Q: The target is a DivIVA domain-containing protein from Actinomycetes, with this sequence: MAHTENALFTLLDPEEQGYNRDEVDEFMARARVAYDSGTGMALSEIREASFSMGSGGYDPAEVDGALDRLEDAFAAAERDRYIEQHGEDAWYELLAERAAPLRVRLERPDGKRFREPAHSSALGYRKEQVDELCRELEQYLDGENPMSVDEVRTIIFAGAHGSNGYDEAQVDAFLDRMTEIMASVG

The starting nanobody, numbered sequentially along its chain, is: QVQLVESGGGLVQPGGSLRLSCAASGSFSYIARMGWYRQAPGEQRESVASMSLLSPPKYADSVKGRFTISRDNAKNTVALQMNSLKPEDTAVYYCHAYIYSSGELLEYWGQGTQVTVSS

Folding the sequences together gives this model.
């Protein structure tokens, strides 16, 4: 049976590619147990979750939105437990420590924040667009620019080759760490 | 609905000290940044010191080593300890904050408190 009435998310038609249903269902079940117990899953595991693509799988947009809400819930639970045990000042001091290396990268000059793609024909993210976001993120860390974590999660960069681009993997890894901190603030 | 209330200004001789305090009150989620600006007559308002949740304190060059900002997140307060005061520190000092409330990060200012350093 390609469908059941108990699916967590919309199942796509067989000619469409979606996330593997069994992988998503297993992840969500594990996440629920971890959330209820307070152990067994790190916040980074939610952010780094990935699923194989397959015909007639779950709608990726719905699953990604649910993962974002799950990340928010886990971040809030971690914050609340830490604040209860150590106090509010200690929590934000910890987040500032986690943000410090990200700030170092944000403070680099435009065009020099990340490495370029591996060679002149390799595709990367357009430097100008990444640099604009990074300037906004630096202001966010300074408390001067209102940004939501979802704004960063949903940003799309134009492509660029060679010296016009930044390496996609490095930018993505940086933004993953950035969004983890943003989700952990209040 | 959100208000910033300053206290601690006054008249002091050169070389003296003052401590300014600012408390945020009202309904909000969190304070992203608190700090102090000052404005002398005929001049533009300038940043003196600030703290965000996610970065170390920042100071204007003219006050480094003499002023210390501190923040109590549980009480939503910021204080500015001003030592070795000079006549050029004379100004109205304003508490300033960016505060997240009702889905927005908005800018707030206190009413200002006069600091006068007279020789």
């Amino acid at each position: 049976m390609a469908h059941t009435e108990n699916a967590l998310f919309t199942l796509l038609d067989p000619e469409e590619q979606g996330y593997n249903r069994d992988e998503v269902d297993e992840f969500m079940a594990r996440a629920r147990v971890a959330y209820d117990s307070g152990t067994g899953m790190a916040l980074s595991e939610i952010r780094e979750a990935s699923f194989s693509m397959g015909s007639g799988g779950y709608d990726p947009a719905e699953v990604d939105g649910a993962l974002d809400r799950l990340e928010d819930a886990f971040a809030a639970a971690e914050r609340d437990r830490y604040i209860e045990q150590h106090g509010e000042d200690a929590w934000y001091e910890l987040l500032a420590e986690r943000a410090a290396p990200l700030r170092v990268r944000l403070e680099r000059p435009d065009g020099k924040r990340f490495r370029e793609p591996a060679h002149s024909s390799a595709l990367g993210y357009r430097k100008e667009q990444v640099d604009e976001l990074c300037r906004e993120l630096e202001q966010y860390l300074d408390g001067e620019n209102p940004m939501s974590v979802d704004e960063v999660r949903t940003i799309i960069f134009a492509g660029a080759h060679g010296s016009n681009g930044y390496d996609e993997a490095q930018v993505d890894a940086f933004l993953d760490r950035m969004t983890e901190i943003m989700a952990s603030v209040g | 609905q959100v208000q910033l209330v300053e206290s601690g200004g006054g008249l002091v001789q050169p070389g003296g000290s003052l401590r300014l305090s600012c408390a945020a009150s009202g309904s909000f989620s969190y304070i992203a940044r608190m700090g102090w600006y000052r404005q002398a007559p005929g001049e533009q308002r300038e940043s003196v010191a600030s703290m965000s949740l996610l970065s170390p304190p920042k100071y204007a060059d003219s006050v480094k080593g003499r002023f210390t900002i501190s923040r109590d997140n549980a009480k939503n307060t910021v204080a500015l300890q001003m030592n070795s005061l000079k006549p050029e520190d004379t100004a109205v000092y304003y508490c300033h904050a960016y505060i997240y409330s009702s889905g927005e990060l908005l800018e707030y200012w206190g009413q200002g408190t006069q600091v006068t350093v007279s020789s």

A: All structures and binding effects here are computed predictions, not measurements.

Q: Classify the predicted effect on binding of tyrosine in place of the nanobody's Ser55, with phenylalanine in place of its Leu105.

A: Sharply decreased. Ser55, in CDR2, originally grazes target Arg103, Leu141 and Asp142, while Leu105, in CDR3, rests against target Asn145 and Pro146. The variant cannot be placed reliably, so its contacts are unknown, though either ring may be too bulky. The starting design remains the reference.

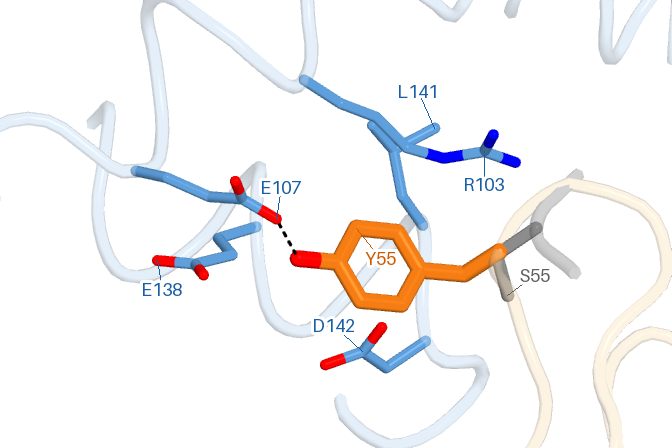
Tyrosine in place of Ser55 near target Arg103, Leu141 and Asp142, with the old side chain gray, the new one orange and target residues blue. These views use one predicted model apiece and draw its polar contacts as dashes; the description keeps to bonds found in a majority of the models.

Q: What do proline in place of Ser52 and isoleucine in place of Leu53 do to the modelled interaction?

A: They tighten it. Proline gives up serine's hydrogen bond to the backbone of target Leu141 but still touches target Asp142. Isoleucine, like leucine, lies against target Tyr92. Both restrict backbone motion, so a steadier CDR2 may outweigh the lost bond. Both mutations enter the reference.

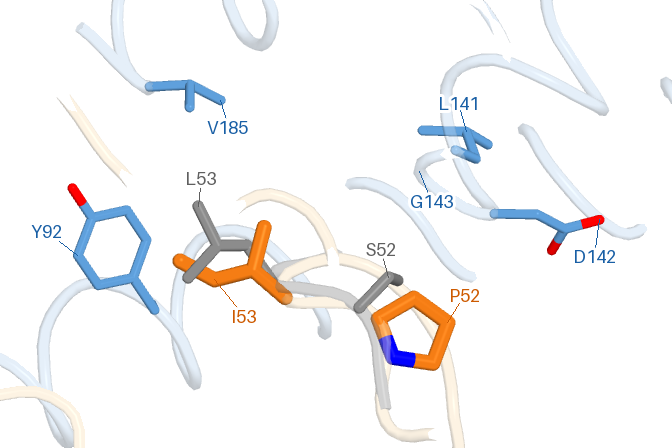
Proline in place of Ser52 and isoleucine in place of Leu53, with target Tyr92, Leu141 and Asp142.

Q: Is predicted binding worse than the reference's with histidine in place of Tyr30, threonine in place of Ser55 and arginine in place of Pro56?

A: Yes, far worse, with no dependable binding geometry. In the reference, Tyr30 in CDR1 meets target Val185 and Gly186, and Ser55 hydrogen-bonds to target Arg103 and the Leu141 backbone. Pro56 brushes that same arginine, so a positive charge here might be repelled.

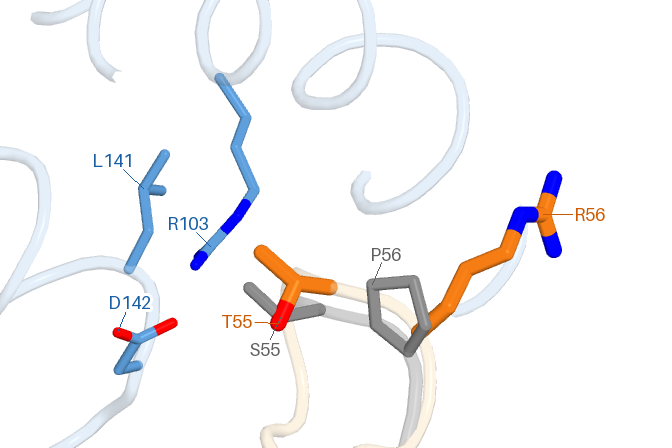
Threonine in place of Ser55 and arginine in place of Pro56, with target Arg103, Leu141 and Asp142.

Q: How would you classify predicted binding with proline in place of Ile31, histidine in place of Tyr98 and glycine in place of Ser102?

A: Increased. Tyr98 in CDR3 only skims target Gly143, whereas the smaller histidine hydrogen-bonds to its backbone and leans on target Glu144. The nanobody's Arg33 loses its packing against that glutamate. Positions 31 and 102 make no lasting contact before or after, so histidine is the likeliest contributor, although loop shape could also matter. All three are carried forward.

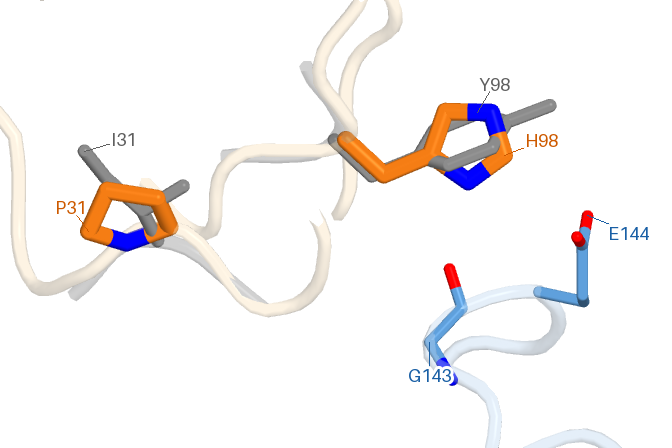
Histidine in place of Tyr98 and proline in place of Ile31, with target Gly143 and Glu144.

Q: Say what phenylalanine in place of Tyr30 and valine in place of Ala32 do to the computed interaction.

A: They loosen it. Without its hydroxyl, ring 30 shifts from target Val185 to target Tyr92. Valine presses against target Gly143, which alanine hardly reaches. These contacts do not clearly explain the decline, and the reference stands.

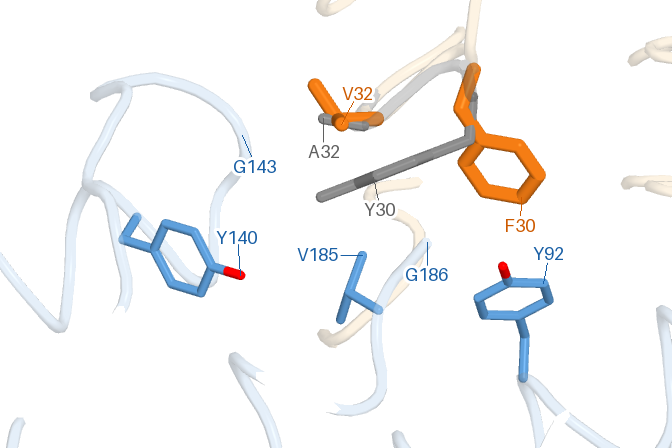
Phenylalanine in place of Tyr30 and valine in place of Ala32, with target Tyr92, Gly143 and Val185.

Q: Is the variant with valine in place of Tyr30, methionine in place of Leu54 and histidine in place of Leu105 predicted to bind worse?

A: Yes, much worse, and its position on the target is uncertain. Reference Leu54 nestles among target Leu95, Leu141 and Val185, a hydrophobic patch that flexible methionine may fill less well. Tyr30's contact with target Val185 and Leu105's with target Asn145 and Pro146 are also at stake.

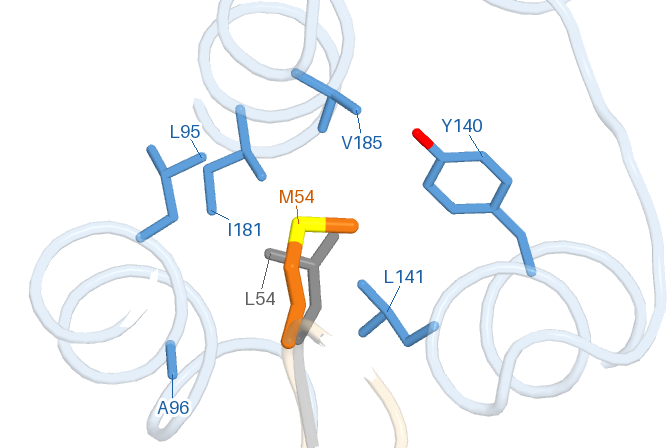
Methionine in place of Leu54, with target Leu95, Leu141 and Val185.

Q: Classify the expected effect on binding of leucine in place of Ile53, tyrosine in place of Pro56 and tyrosine in place of His98.

A: Decreased. Position 53 keeps touching target Tyr92, but Tyr56 gives up proline's contact with target Arg103 and only grazes target Ala96, Glu97 and Ala100. Tyr98 lacks histidine's bond to the target Gly143 backbone. The nanobody's Arg33 regains packing with target Glu144, while its framework Asn73 loses hydrogen bonding to target Asp89. The lost bonds plausibly contribute.

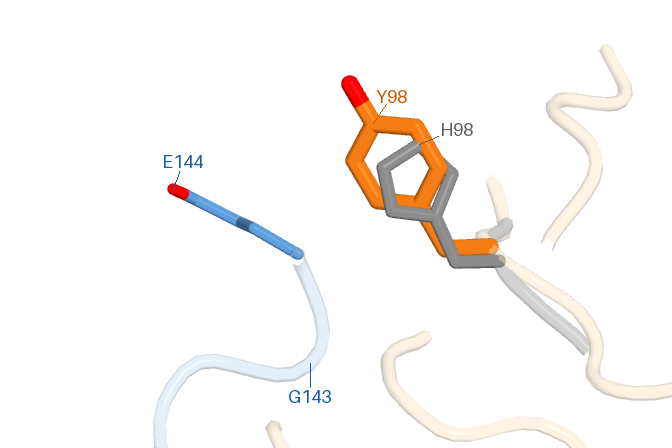
Tyrosine in place of His98, with target Gly143 and Glu144.

Q: What happens to the predicted interaction with phenylalanine in place of both Arg33 and Tyr100?

A: It loosens greatly. Arg33 in CDR1 forms a salt bridge with target Glu144; the uncharged ring touches target Gly143 instead. Tyr100 in CDR3 lies against target Pro146 and hydrogen-bonds to the Met147 backbone, whereas Phe100 moves to target Val185. Removing both polar anchors may let the nanobody slip.

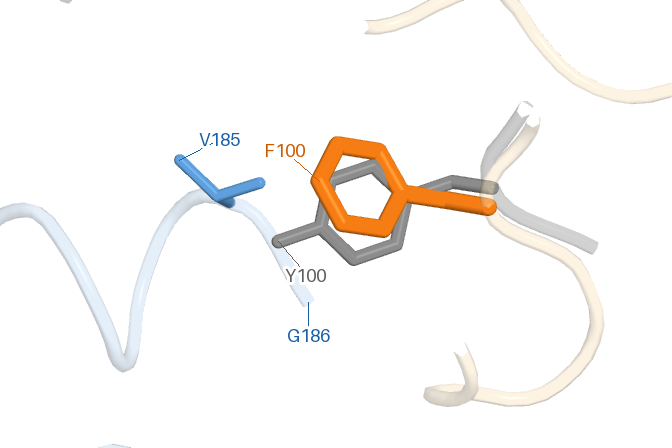
Phenylalanine in place of Tyr100 near target Val185 and Gly186, with the old binder laid onto the new pose.

Q: Is modelled binding worse with threonine in place of Pro52, phenylalanine in place of Ser55 and tyrosine in place of His98?

A: Yes, by a wide margin, and no trustworthy complex emerges. Reference Pro52 touches target Asp142, Ser55 hydrogen-bonds to that aspartate and the target Leu141 backbone, and His98 bonds to target Gly143. Phenylalanine's side chain cannot make serine's bonds, which may be part of the problem.

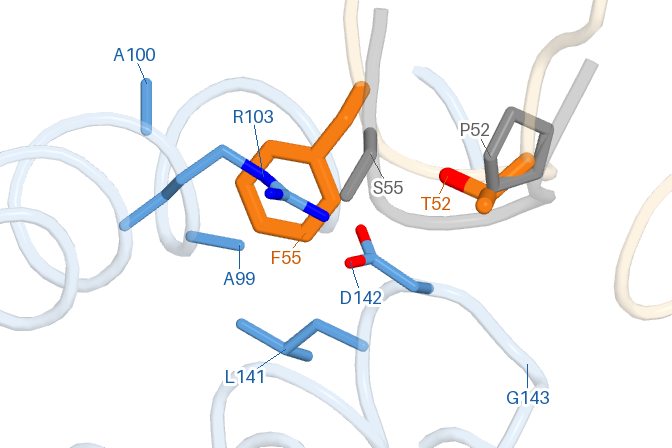
Phenylalanine in place of Ser55 and threonine in place of Pro52, with target Arg103, Leu141 and Asp142.

Q: Is predicted binding increased, decreased or unchanged by phenylalanine in place of Tyr30 and glycine in place of Leu54?

A: Strongly decreased, with no convincing placement. Both original residues touch target Val185, and Leu54 also meets target Leu95 and Leu141. Glycine has no side chain to cover this greasy patch, a likely cost.

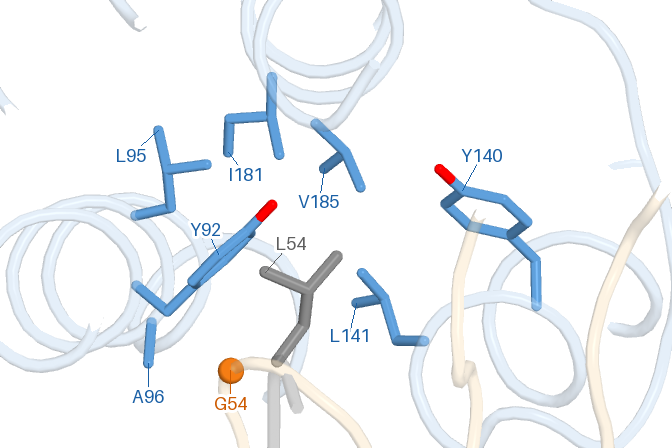
Glycine in place of Leu54 near target Leu95, Leu141 and Val185, with the variant laid onto the earlier design's pose.

Q: Say what phenylalanine in place of Tyr30 and arginine in place of His98 do to the predicted interaction.

A: They weaken it. Phe30 keeps target Val185 and adds target Tyr92. Arg98 forms a salt bridge with target Glu144 but loses histidine's bond to the Gly143 backbone. The nanobody's Leu54 also parts from target Val185, though its Tyr100 gains target Tyr140. The new charge pair apparently fails to offset the losses.

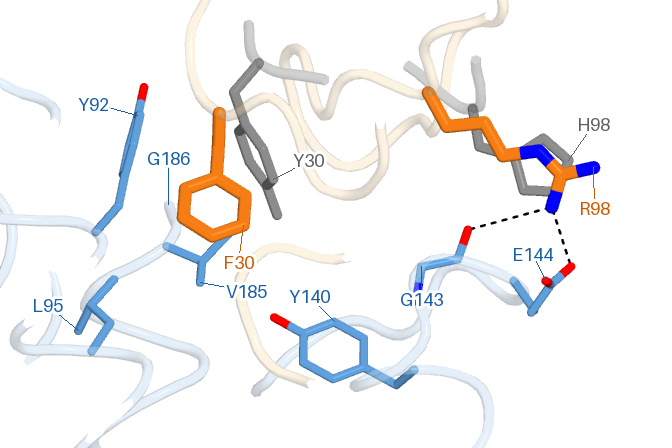
Phenylalanine in place of Tyr30 and arginine in place of His98, with target Tyr92, Gly143, Glu144 and Val185.

Q: Is the variant with tryptophan in place of Tyr30 and asparagine in place of Arg33 expected to bind worse?

A: Yes, far worse. The larger ring trades target Val185 for Tyr92, and asparagine touches target Gly143 without replacing the salt bridge to Glu144. The nanobody's His98 and Leu105 lose target Glu144 and Asn145 respectively, suggesting a poorer hold on that loop, although its Lys58 gains packing with target Asp142.

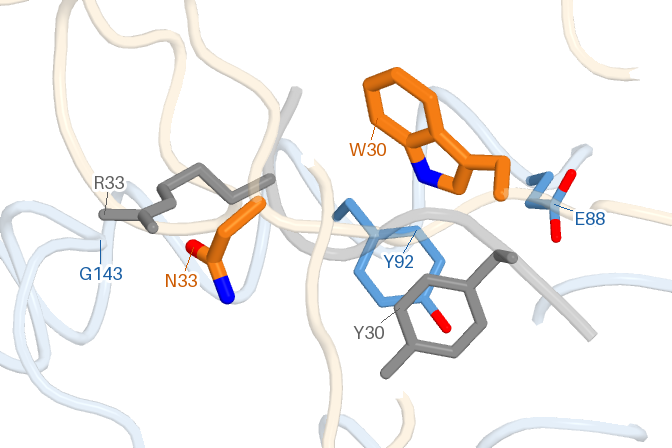
Tryptophan in place of Tyr30 and asparagine in place of Arg33 near target Glu88, Tyr92 and Gly143, with the old binder laid onto the new pose.

Q: Classify the computed effect on binding of arginine in place of Leu54 and phenylalanine in place of Pro56.

A: Greatly decreased, and the arrangement is unresolved. Putting a charge where leucine meets target Leu95, Leu141 and Val185 is probably costly. Replacing Pro56, which rests against target Arg103, may also reshape CDR2.

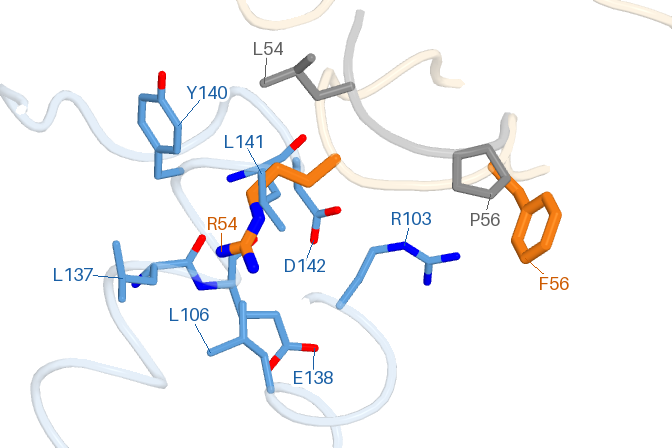
Arginine in place of Leu54 and phenylalanine in place of Pro56 near target Arg103, Tyr140 and Leu141, with the variant laid onto the earlier design's pose.

Q: What do asparagine in place of Ala32 and glycine in place of Leu105 do to the modelled interaction?

A: They tighten it. Asn32 only brushes target Gly143, as alanine does, and Val185. Gly105 gives up leucine's packing with target Asn145 and Pro146, just skimming the proline. Elsewhere, the nanobody's Tyr30 leaves target Val185 for Glu88 and Tyr92 and hydrogen-bonds to Asp89. The nanobody's Asp72 escapes the like charge of target Asp89, while its Arg33 loses the salt bridge. The gain may therefore come from reseating the interface. Both mutations join the reference.

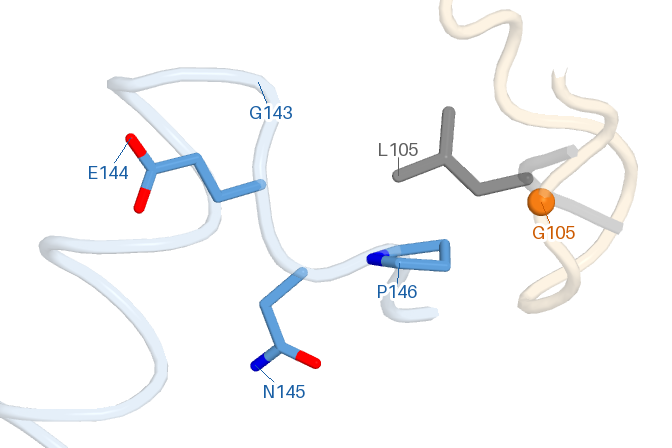
Glycine in place of Leu105, with target Asn145 and Pro146.

Q: Is predicted binding worse with arginine in place of Tyr30 and lysine in place of Pro52?

A: Yes, much worse, with no reliable fit. Tyr30 lies by target Glu88, Asp89 and Tyr92, and Pro52 by target Asp142. Positive charges might seem suited to these acidic neighbours, but long, flexible side chains may not reproduce the rings' fit.

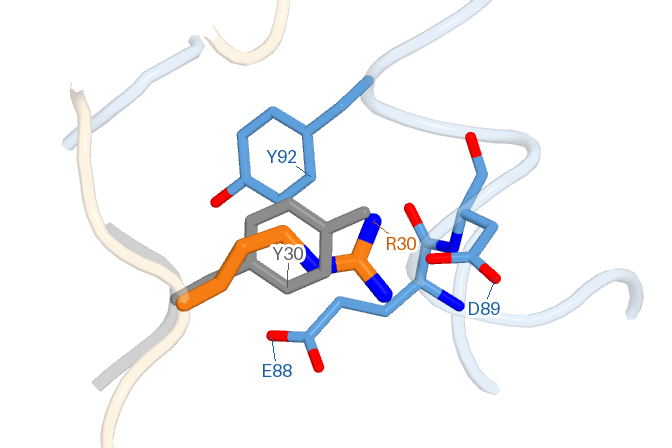
Arginine in place of Tyr30 near target Glu88, Asp89 and Tyr92, with the variant laid onto the earlier design's pose.

Q: Classify predicted binding with asparagine in place of Tyr30 and histidine in place of Lys58.

A: Decreased. Asn30 still touches target Tyr92 but hydrogen-bonds to Glu88 rather than Asp89. In CDR2, Lys58's salt bridge with target Asp142 becomes a hydrogen bond. The nanobody's Asp72 again approaches target Asp89, though its Asn73 gains a backbone bond there. Less favorable electrostatics could explain the decline.

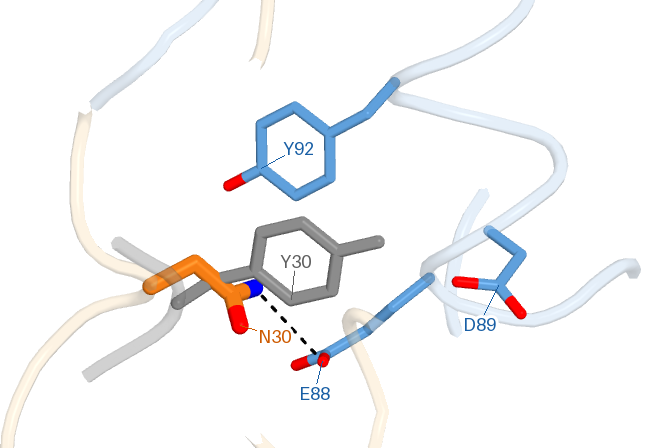
Asparagine in place of Tyr30, with target Glu88, Asp89 and Tyr92.

Q: Say what isoleucine in place of Leu54 and histidine in place of Gly103 do to the computed interaction.

A: Nothing notable; it holds. Isoleucine keeps target Leu95 and Leu141, swapping Val185 for Ala96. His103 in CDR3 rests against target Glu151, which glycine only grazes. The nanobody's Lys58 gains a salt bridge with target Glu144, while its Ser55 loses the bond to target Asp142. The changes seem to balance, and the reference stays.

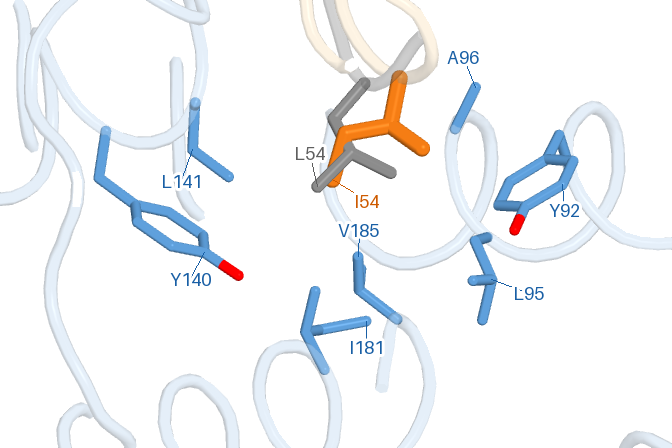
Isoleucine in place of Leu54, with target Leu95, Ala96, Leu141 and Val185.

Q: Is the variant with tyrosine in place of Arg33 and phenylalanine in place of Ile53 predicted to bind worse?

A: Yes, far worse. Position 33 still meets target Gly143, and position 53 target Tyr92. The nanobody's Leu54 and Ser55 gain some packing, but its Tyr100 loses a hydrogen bond to the target Tyr140 backbone. The contacts hardly explain so large a drop.

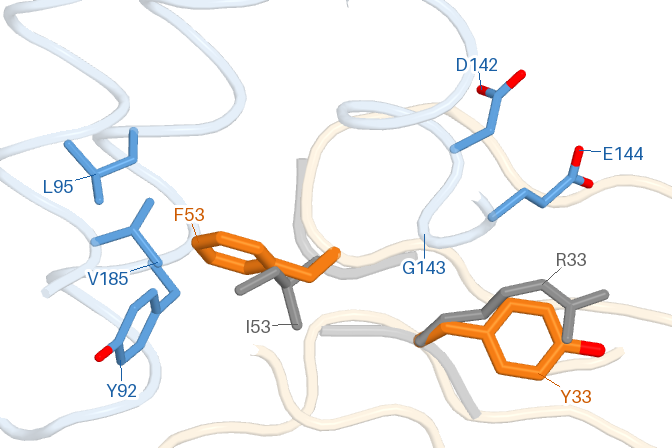
Phenylalanine in place of Ile53 and tyrosine in place of Arg33, with target Tyr92, Gly143 and Glu144.

Q: Which design is best overall?

A: The reference carrying Pro31, Asn32, Pro52, Ile53, His98, Gly102 and Gly105, which has a confidently modelled interface and is predicted to bind far better than the start: QVQLVESGGGLVQPGGSLRLSCAASGSFSYPNRMGWYRQAPGEQRESVASMPILSPPKYADSVKGRFTISRDNAKNTVALQMNSLKPEDTAVYYCHAHIYSGGEGLEYWGQGTQVTVSS

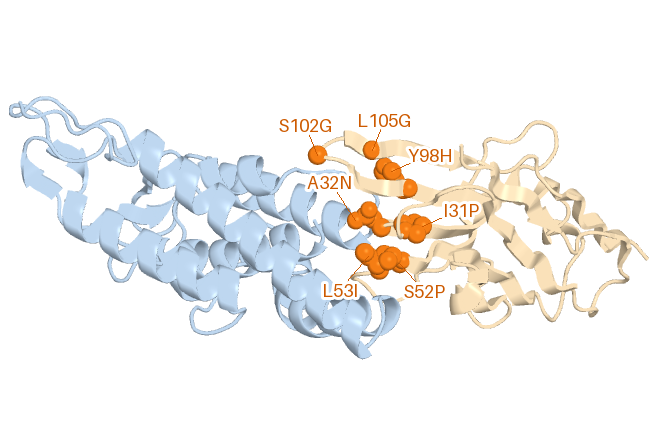
The whole final complex, with the target pale blue, the binder pale orange and side chains that differ from the start as orange spheres.

Q: What does this target want from a binder?

A: Mutations always come in groups here, so individual preferences are inferences. In CDR2, the predictions favor a branched hydrophobic residue at 54 against target Leu95 and Leu141, with Ile53 against target Tyr92. Around target Asp142, they favor compact Pro52, small hydrogen-bonding Ser55 and positively charged Lys58, with Pro56 beside target Arg103.

In CDR3, they favor His98 bonding to the target Gly143 backbone and Tyr100 bonding to the backbones of target Tyr140, Gly143, Glu144 and Asn145, with glycine at 105 alongside Asn32 in CDR1. Tyr30 offers a ring for target Tyr92 and hydrogen-bonds to target Asp89, as does framework Asn73. Arg33 appears worth keeping even without its salt bridge.

They disfavor variants that replace Tyr30, put rings at 55, or leave position 54 charged or without a side chain. Adding positive charge beside the target's acidic residues is no dependable substitute for close fit and backbone hydrogen bonds.